# Substitutions in an antibody Fv against a VapC family toxin

The target was a type II toxin-antitoxin system VapC family toxin from Leptospiraceae.

Target sequence: MRTILLDTQIILWFLLEDPKLPPIIKELCKEDQVRLLFHQVSLWEIQIKYDLGKLPLPEMPGYFLVNACIQSGLEKSVMQDEAIFFLTRLPNIHRDPFDRLLLSHAMINGWEFATTDEILKKYPVRILENIKT

Starting Fv, numbered sequentially along each chain: VH: QVQLVQSGAEVKKPGASVKVSCKAFGYIKTLNEIHWVRQAPGQGLEWVGWINPNSGETNYAQKFQGRVTMTRDTSISTAYMELSRLRSDDTAVYYCARFLLLAKAFNIWGQGTMVTVSS VL: DIQMTQSPSSVSASVGDRVTIACRASESVERALNWYQQRPGKAPQLLIYAASYLYSGVPSRFSGSGSGTDFTLTINSLQPEDFATYYCQQTESEPYTFGGGTKLEIK

Predicted complex (target, then binder):
């Protein structure tokens, strides 16, 4: 059983069927022994982008977004206190609080992390192999 | 990459039934509604209803309630629309379309199935 | 049911022209308004969703605007491949209804 946490951008590409979505994500989605996770932190980030007018949606995300994720085969994960506390142990590579919370959750749970962002790949996390756009 | 392929054209007499198939290729294991839309010759588009291919749940436009039945066979990734008690004004191209949940739009359409109802 | 009224029903234009197509909903659909292009003998193709956002791969000469009840599709600098029929569609509430279409013909 592999458990893979998706970064926020990959979730959006997945739900919009964007050509930028790495093909490996589509392949893994079909596998019985793979769990693809969306995190509550990504819901928060998406809500902020929507409120700033930077996200093209027909309605406010809310449960509409949660339902889209679940119906697309993604599994929800939620905030853990331990991941918040673990932030102080992350290297100071960049400052995005959403990214750092996602990375912290992946690290404390031993999850693979799916991202195309080269900065995020510098963290001591299990990066999903063969991921490229 | 996702593709919908429909069954071939049908010619029917009034009072008969027709069953159109819509087979999906490149599906990821997700719950995507398949919607059916028809287009009479020279006319616009009319929404018929949808089926959720995993749960089997359906919802039909009031106009078709009682005459349409949507089913699926998950083993072959195929959805079906059956329309009964056919009338000449049911003559149309019937499309299946994938509903893209986040956009609330039909991003992938089948090629269409012409159903001709004539006496 | 929400009725969608499209105008004009047809328009003749030349390559390079700018064309505007209107769509009106009988009640507010907020931003749940899509535009489709249909070439003769082909299935419709998604152009614009959420009133104004280009679907992946759609050329930037297409644009959409509006919210609530009044919406517009604009095509800048028409190309030969743009001569088709255009439909608006609301997805605010079922049944998801379409406009009557606008046929764009070469002059």
């Amino acid at each position: 059983m592999r458990t893979i946490l998706l970064d926020t951008q990959i979730i959006l590409w997945f739900l919009l069927e964007d050509p930028k979505l790495p093909p490996i994500i589509k392949e893994l989605c079909k596998e019985d022994q793979v769990r693809l996770l969306f995190h509550q932190v990504s819901l928060w980030e998406i809500q902020i982008k929507y409120d700033l007018g930077k996200l093209p949606l027909p309605e406010m995300p809310g449960y509409f977004l949660v339902n889209a994720c679940i119906q697309s085969g993604l599994e929800k994960s939620v905030m853990q206190d331990e991941a918040i506390f673990f932030l102080t142990r992350l290297p100071n590579i960049h400052r995005d609080p959403f990214d750092r919370l996602l990375l912290s959750h992946a690290m404390i749970n031993g999850w693979e992390f799916a991202t195309t962002d080269e900065i995020l790949k510098k963290y001591p996390v299990r990066i999903l192999e063969n991921i490229k756009t | 990459q996702v593709q919908l392929v429909q069954s071939g054209a049908e010619v029917k007499k009034p009072g008969a039934s027709v069953k159109v198939s819509c087979k999906a290729f490149g599906y990821i294991k997700t719950l995507n509604e398949i919607h059916w839309v028809r287009q009479a010759p020279g006319q616009g588009l009319e929404w018929v209803g949808w089926i959720n291919p995993n749960s089997g749940e359906t919802n039909y436009a009031q106009k078709f309630q009682g005459r349409v039945t949507m089913t699926r066979d998950t083993s072959i990734s195929t959805a079906y629309m059956e329309l009964s008690r056919l009338r000449s004004d049911d003559t149309a191209v019937y499309y299946c379309a994938r509903f893209l949940l986040l956009a609330k739009a039909f991003n992938i359409w089948g090629q269409g199935t012409m159903v001709t109802v004539s006496s | 049911d929400i009725q969608m009224t499209q105008s004009p029903s047809s328009v003749s234009a030349s390559v390079g022209d700018r064309v505007t197509i209107a769509c009106r909903a009988s009640e507010s659909v907020e931003r749940a308004l899509n535009w489709y292009q249909q070439r003769p003998g082909k299935a419709p193709q998604l152009l614009i969703y959420a009133a104004s956002y280009l679907y992946s791969g759609v050329p930037s000469r297409f644009s959409g605007s509006g919210s609530g009840t009044d919406f517009t599709l604009t095509i800048n600098s028409l190309q030969p491949e743009d001569f088709a029929t255009y439909y608006c569609q609301q997805t605010e509430s079922e049944p998801y209804t379409f406009g009557g279409g606008t046929k764009l013909e070469i002059k």

All structures and outcomes here were computed rather than measured in an experiment.

## 1. Heavy-chain L100N/L102F

Heavy-chain L100N/L102F left the predicted hold on the target about where the starting baseline had it. In CDR-H3, L100 had rested against target L16 and E17, whereas asparagine kept L16 and hydrogen-bonded to the backbone of target L15 and L16. F102 retained leucine's hydrophobic partners, target L15, L16, L57 and F64, and added L65. Losses elsewhere, including heavy-chain L101 against target A68, may have offset these gains. Neither substitution was kept.

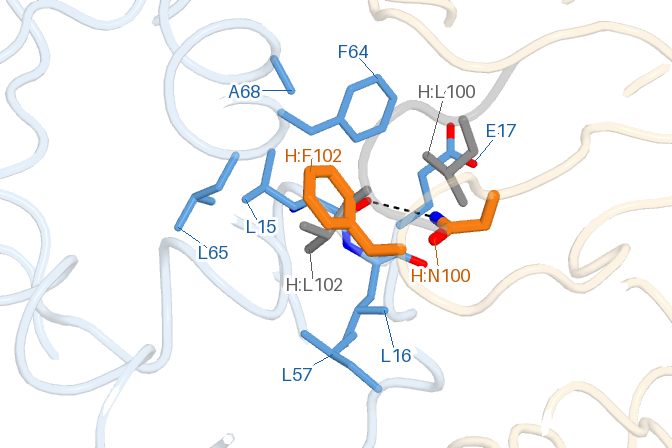
Heavy-chain L100N/L102F, with old side chains in gray, new ones in orange, and target residues including L15, L16, E17 and F64 in blue. These views use one predicted model apiece and draw its polar contacts as dashes; the description keeps to bonds found in a majority of the models.

## 2. Heavy-chain L31R

With heavy-chain L31R, engagement with the target was predicted to be enhanced. Leucine at this CDR-H1 position had found no lasting partner. Arginine hydrogen-bonded to the backbone of target I70 and lay against Q71, with which it also shared a main-chain hydrogen bond. A polar residue probably suited these exposed polar groups better than leucine did. This candidate became the baseline.

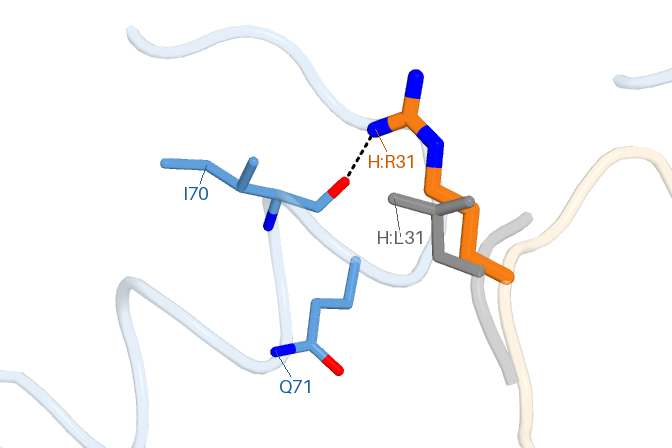
Heavy-chain L31R beside target I70 and Q71.

## 3. Heavy-chain L101V/light-chain Y55R

For the heavy-chain L101V/light-chain Y55R candidate, modelled binding deteriorated. Heavy-chain L101 had reached target A68 and Q71, while the shorter valine met only F64. In CDR-L2, Y55 had grazed target L16 and E17, and arginine made no stable contact. Light-chain S56 gained a hydrogen bond to target D18. Lost reach in CDR-H3 was a plausible cause, but neither substitution was tested alone, and both were dropped.

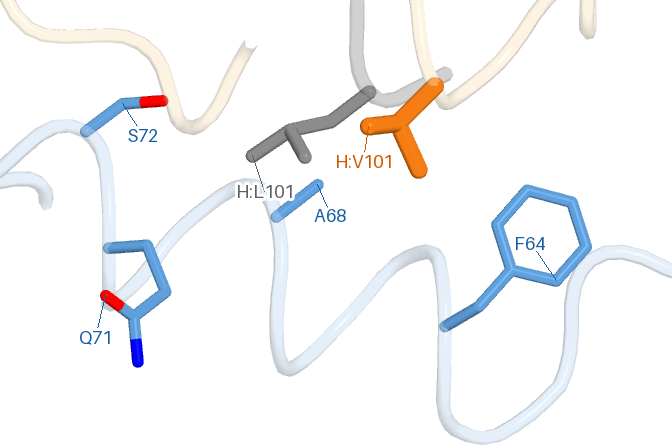
Heavy-chain L101V with target F64, A68, Q71 and S72.

## 4. Heavy-chain N32H

The bottom line on heavy-chain N32H was essentially unaffected predicted binding. This CDR-H1 asparagine had hydrogen-bonded to target E17, which histidine merely brushed. The bond appeared dispensable, perhaps because E17 had other partners in CDR-H3. The baseline kept asparagine.

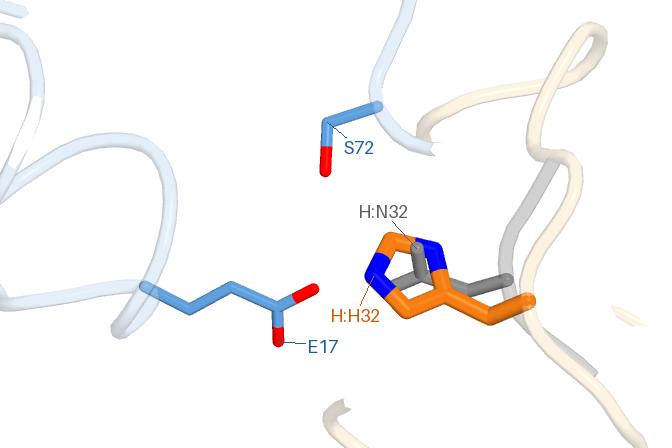
Heavy-chain N32H near target E17 and S72.

## 5. Heavy-chain R98Y/L102F

Carrying heavy-chain R98Y/L102F, the Fv was predicted to bind much like the baseline. Tyrosine gave up the salt bridge from R98 to target E17 and found no steady replacement. F102 kept leucine's contacts and extended to target L12, L65 and A68. Either the effects cancelled or both were small, and the pair was not carried forward.

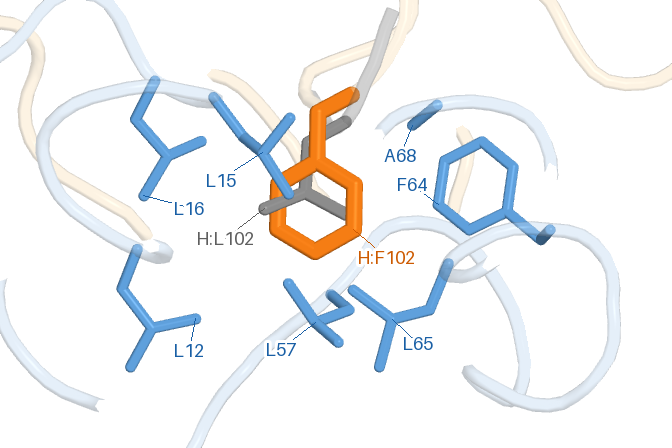
Heavy-chain L102F among target L12, L15, L16, L57, F64, L65 and A68.

## 6. Heavy-chain L102I

Heavy-chain L102I loosened the computed hold on the target. Isoleucine still met target L15, L16, L57 and F64 and even added A68, so the contacts alone did not explain the decline. Its branch at the beta carbon may have fitted the pocket or the loop conformation less comfortably. Leucine stayed.

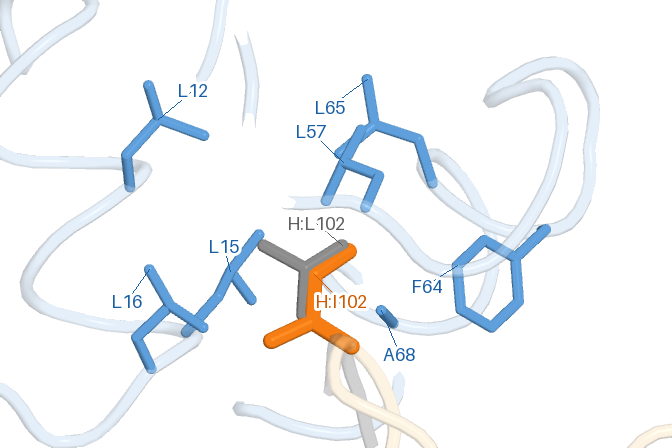
Heavy-chain L102I with target residues including L15, L16, L57, F64 and A68.

## 7. Heavy-chain R31N

When the Fv took on heavy-chain R31N, its predicted engagement was preserved. Asparagine lost arginine's interactions with target I70 and Q71 and only skimmed S72. Those particular hydrogen bonds therefore seemed unnecessary, and the earlier gain may have owed more to replacing leucine with something polar. R31 remained in the baseline.

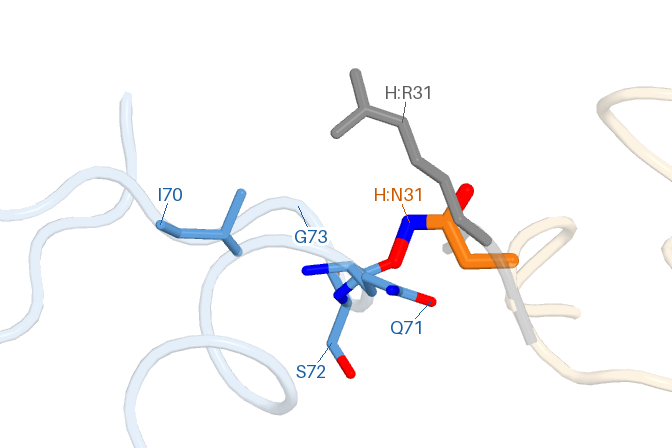
Heavy-chain R31N alongside target I70, Q71, S72 and G73.

## 8. Light-chain S52A

For light-chain S52A, computed binding persisted largely unchanged. Neither serine nor alanine at this CDR-L2 position made a sustained contact with the target, so removing the hydroxyl presumably cost the interface little. The substitution was not adopted.

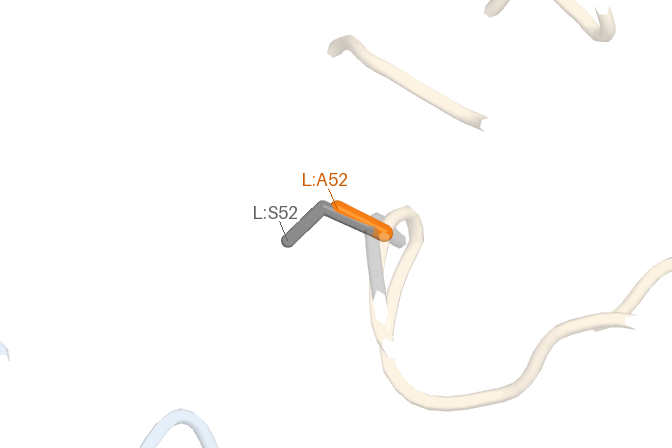
Light-chain S52A, with no target residue near enough to be drawn.

## 9. Heavy-chain L100Y/N107D

The verdict on heavy-chain L100Y/N107D was far poorer predicted binding. In the baseline, L100 had leaned on target L16 and E17, and N107 had hydrogen-bonded to E17. The candidate could not be placed reliably on the target, so its contacts were unknown. Aspartate might have repelled E17, and tyrosine might have crowded the same spot, but their effects could not be separated. Both were discarded.

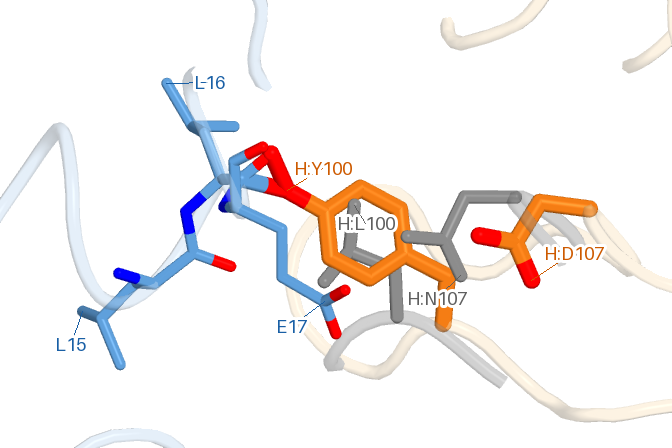
Heavy-chain L100Y/N107D with target L15, L16 and E17.

## 10. Light-chain A32V/Y53L

With light-chain A32V/Y53L, the Fv was expected to bind about as well as the baseline. In CDR-L1, valine exchanged alanine's main-chain hydrogen bond with target P58 for packing against that proline. In CDR-L2, leucine covered target P56 as tyrosine had, suggesting that an aromatic ring was optional there. Light-chain R31 lost its contact with target P58, and light-chain A50 with target L57. The baseline stood.

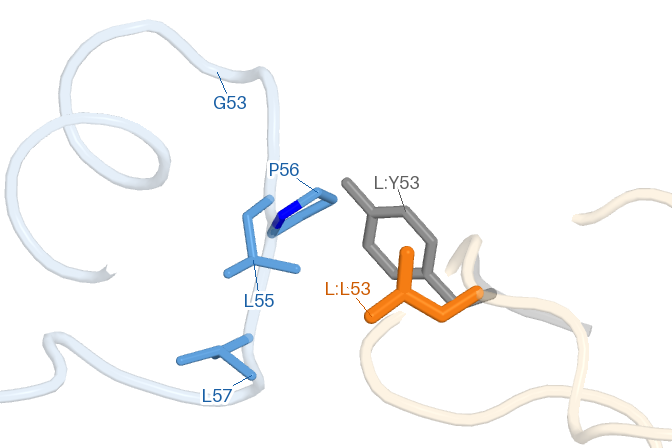
Light-chain Y53L near target G53, L55, P56 and L57.

## 11. Light-chain A32F/Y55K

Light-chain A32F/Y55K left the modelled grip on the target far looser. Phenylalanine pressed against target P58 and E59 in place of alanine's main-chain bond to P58, while lysine lost tyrosine's faint contact with target L16 and E17. Light-chain A50 parted from target L57, although light-chain Y49 gained a hydrogen bond to the target P56 backbone and light-chain Y53 reached target L55. The bulky ring may have shifted how the light chain sat, but it was not tested alone. The pair was rejected.

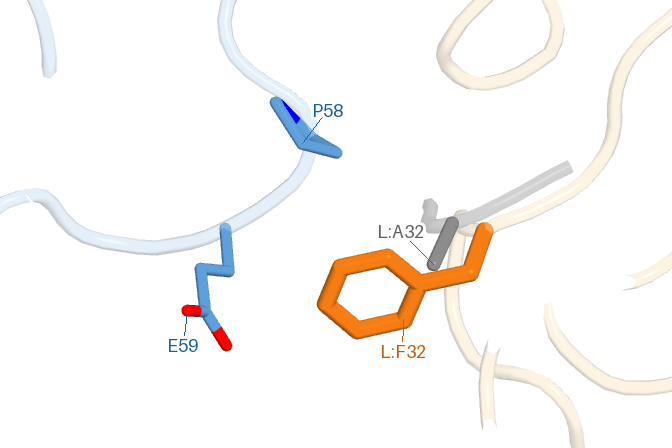
Light-chain A32F next to target P58 and E59.

## 12. Heavy-chain L102V

Once the Fv took on heavy-chain L102V, its predicted engagement was impaired. Valine kept target L15, L16 and F64 but fell short of L57, and neighbouring heavy-chain L101 lost target Q71. Together with the isoleucine result, this suggested that the position disfavored beta-branched side chains, with short reach a possible further handicap. Leucine was retained.

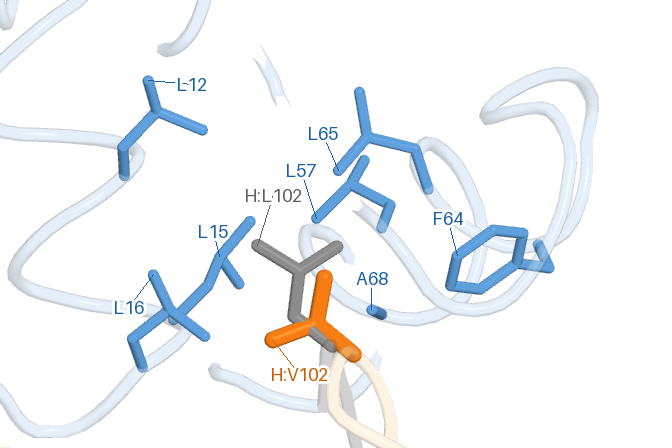
Heavy-chain L102V with target residues including L15, L16, L57 and F64.

## 13. Heavy-chain R98Y

For heavy-chain R98Y alone, modelled binding stayed about the same. The salt bridge to target E17 gave way to a hydrogen bond and packing between tyrosine and that same glutamate. A positive charge thus appeared optional at this CDR-H3 position, consistent with candidate 5. The baseline kept arginine.

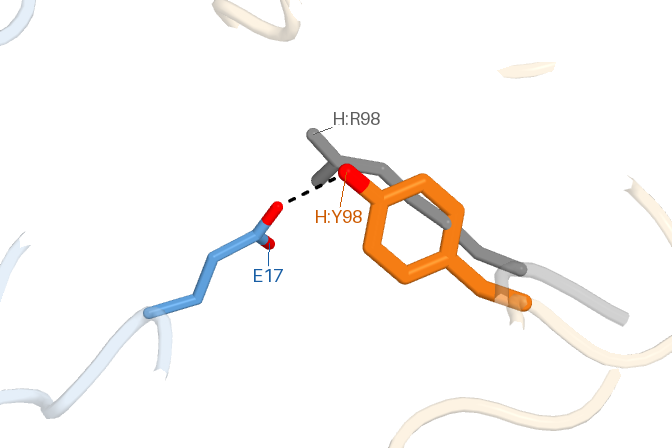
Heavy-chain R98Y beside target E17.

## 14. Heavy-chain K29F

The upshot of heavy-chain K29F was improved predicted binding. Lysine had touched target C29 and formed a salt bridge with target D32, yet phenylalanine had no persistent target contact at all. The new interactions came from its neighbours: heavy-chain I28 settled against target K30, and heavy-chain R31 gained backbone-mediated hydrogen bonds with target Q71 and S72. Phenylalanine may have helped indirectly by supporting a better-fitting shape of CDR-H1. This candidate became the baseline.

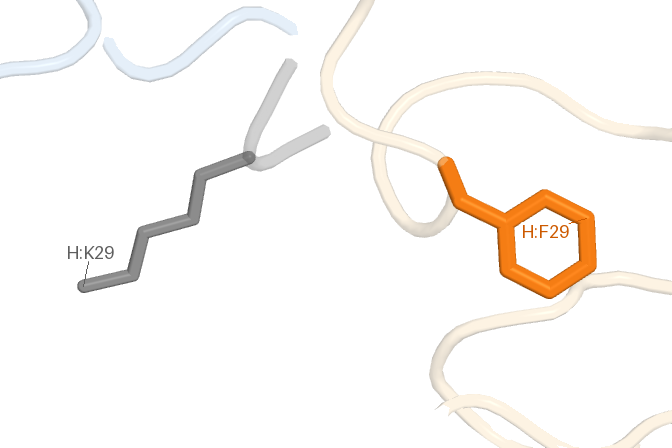
Heavy-chain K29F, with the old binder overlaid on the new pose and no target residue close enough to be drawn.

## 15. Light-chain Y49W/S56G

Carrying light-chain Y49W/S56G, the Fv was computed to be much the same binder as the baseline. Framework residue Y49 had contacted target L16, and the larger tryptophan spanned both L16 and P58. In CDR-L2, glycine kept only a trace of serine's contact with target P19. A small gain may have balanced a small loss. Neither substitution was kept.

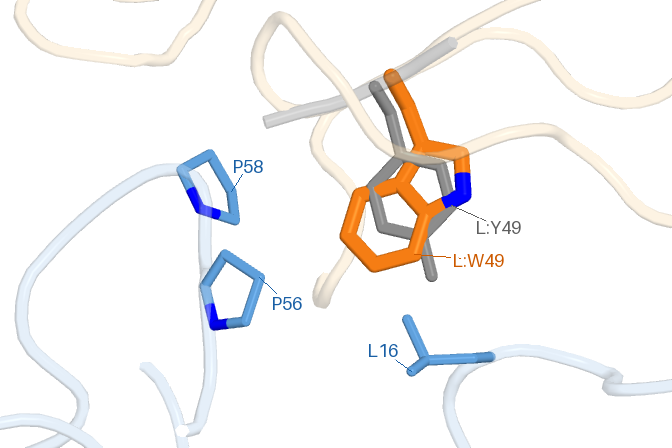
Light-chain Y49W with target L16, P56 and P58.

## 16. Heavy-chain L102F

Heavy-chain L102F on its own left the predicted hold about as it was. Leucine already contacted target L15, L16, L57, F64 and A68, and phenylalanine added L12 and L65. The pocket apparently had room for a ring, but touching more of its lining brought no clear advantage. Leucine stayed in the baseline.

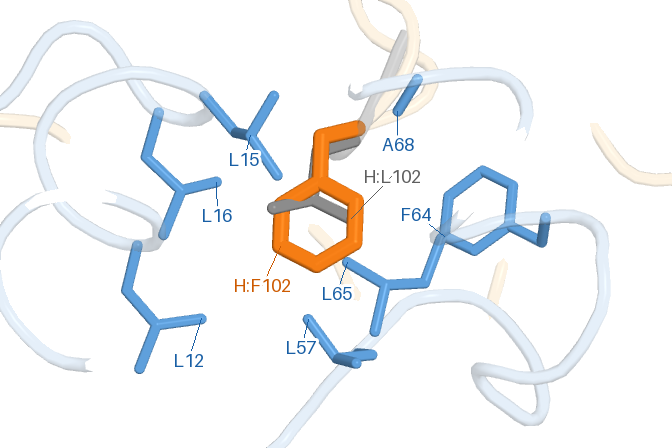
Heavy-chain L102F amid target L12, L15, L16, L57, F64, L65 and A68.

## 17. Light-chain Y53V/Y55K

With light-chain Y53V/Y55K, the expected engagement with the target was enhanced. Valine kept tyrosine's contact with target P56 but not L16, and lysine gave up the glancing contacts of Y55 with target L16 and E17. Elsewhere, heavy-chain I28 gained target C29. These contacts did not readily explain the improvement, although removing the rings may have let the Fv settle differently, and neither substitution could be credited alone. Since Y55K also appeared in candidate 11, A32F became the likelier cause of that decline. Y53V and Y55K were both carried forward.

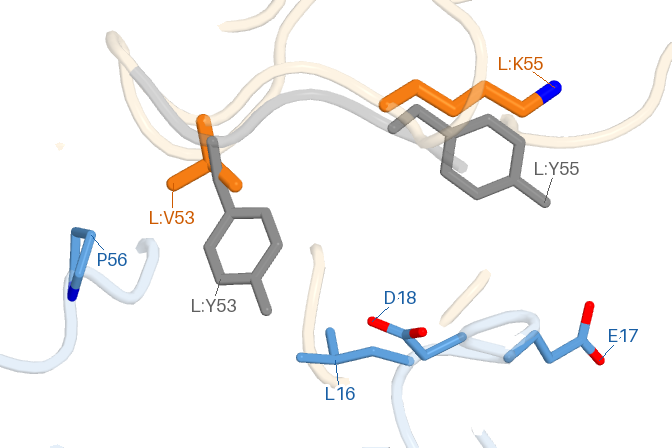
Light-chain Y53V/Y55K near target L16, E17, D18 and P56.

## The final design and what the target wanted

The best design was candidate 17, which combined heavy-chain K29F/L31R with light-chain Y53V/Y55K. Its predicted binding was far better than that of the starting Fv, and its interface was modelled with confidence.

Final Fv: VH: QVQLVQSGAEVKKPGASVKVSCKAFGYIFTRNEIHWVRQAPGQGLEWVGWINPNSGETNYAQKFQGRVTMTRDTSISTAYMELSRLRSDDTAVYYCARFLLLAKAFNIWGQGTMVTVSS VL: DIQMTQSPSSVSASVGDRVTIACRASESVERALNWYQQRPGKAPQLLIYAASVLKSGVPSRFSGSGSGTDFTLTINSLQPEDFATYYCQQTESEPYTFGGGTKLEIK

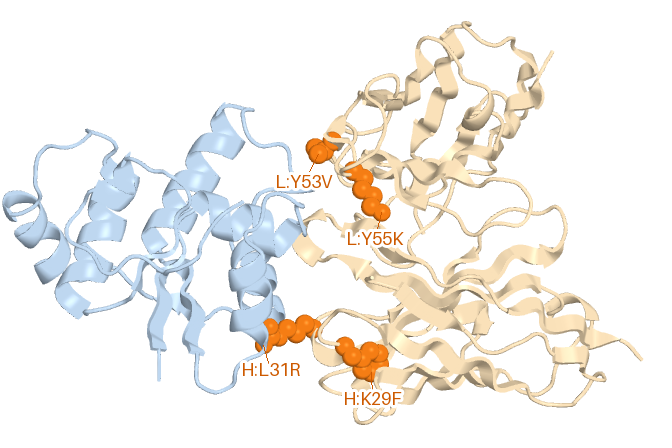
The whole final complex, with the target in pale blue, the binder in pale orange and the side chains that differ from the start as orange spheres.

The predictions favored a hydrophobic CDR-H3 at the centre of the interface. Heavy-chain 102 sat among target L15, L16, L57, F64 and A68, where leucine or phenylalanine served and beta-branched isoleucine or valine fared worse. Flanking leucines at heavy-chain 100 and 101 extended the packing. Valine at 101 and tyrosine at 100 were best avoided, although each was tested only in a pair.

Around that core, target E17 was met by heavy-chain R98 and N107, and target E59 by heavy-chain K104, which was never varied. Tyrosine could stand in for R98, whereas an acidic residue at heavy-chain 107 looked risky. In CDR-H1, the predictions favored a polar residue at 31 and phenylalanine over lysine at 29, probably for loop shape.

The light chain covered target P56, L57 and P58. There the predictions favored a small residue at light-chain 32, with phenylalanine suspect, and accepted an aliphatic side chain at light-chain 53, where valine together with lysine at 55 did best.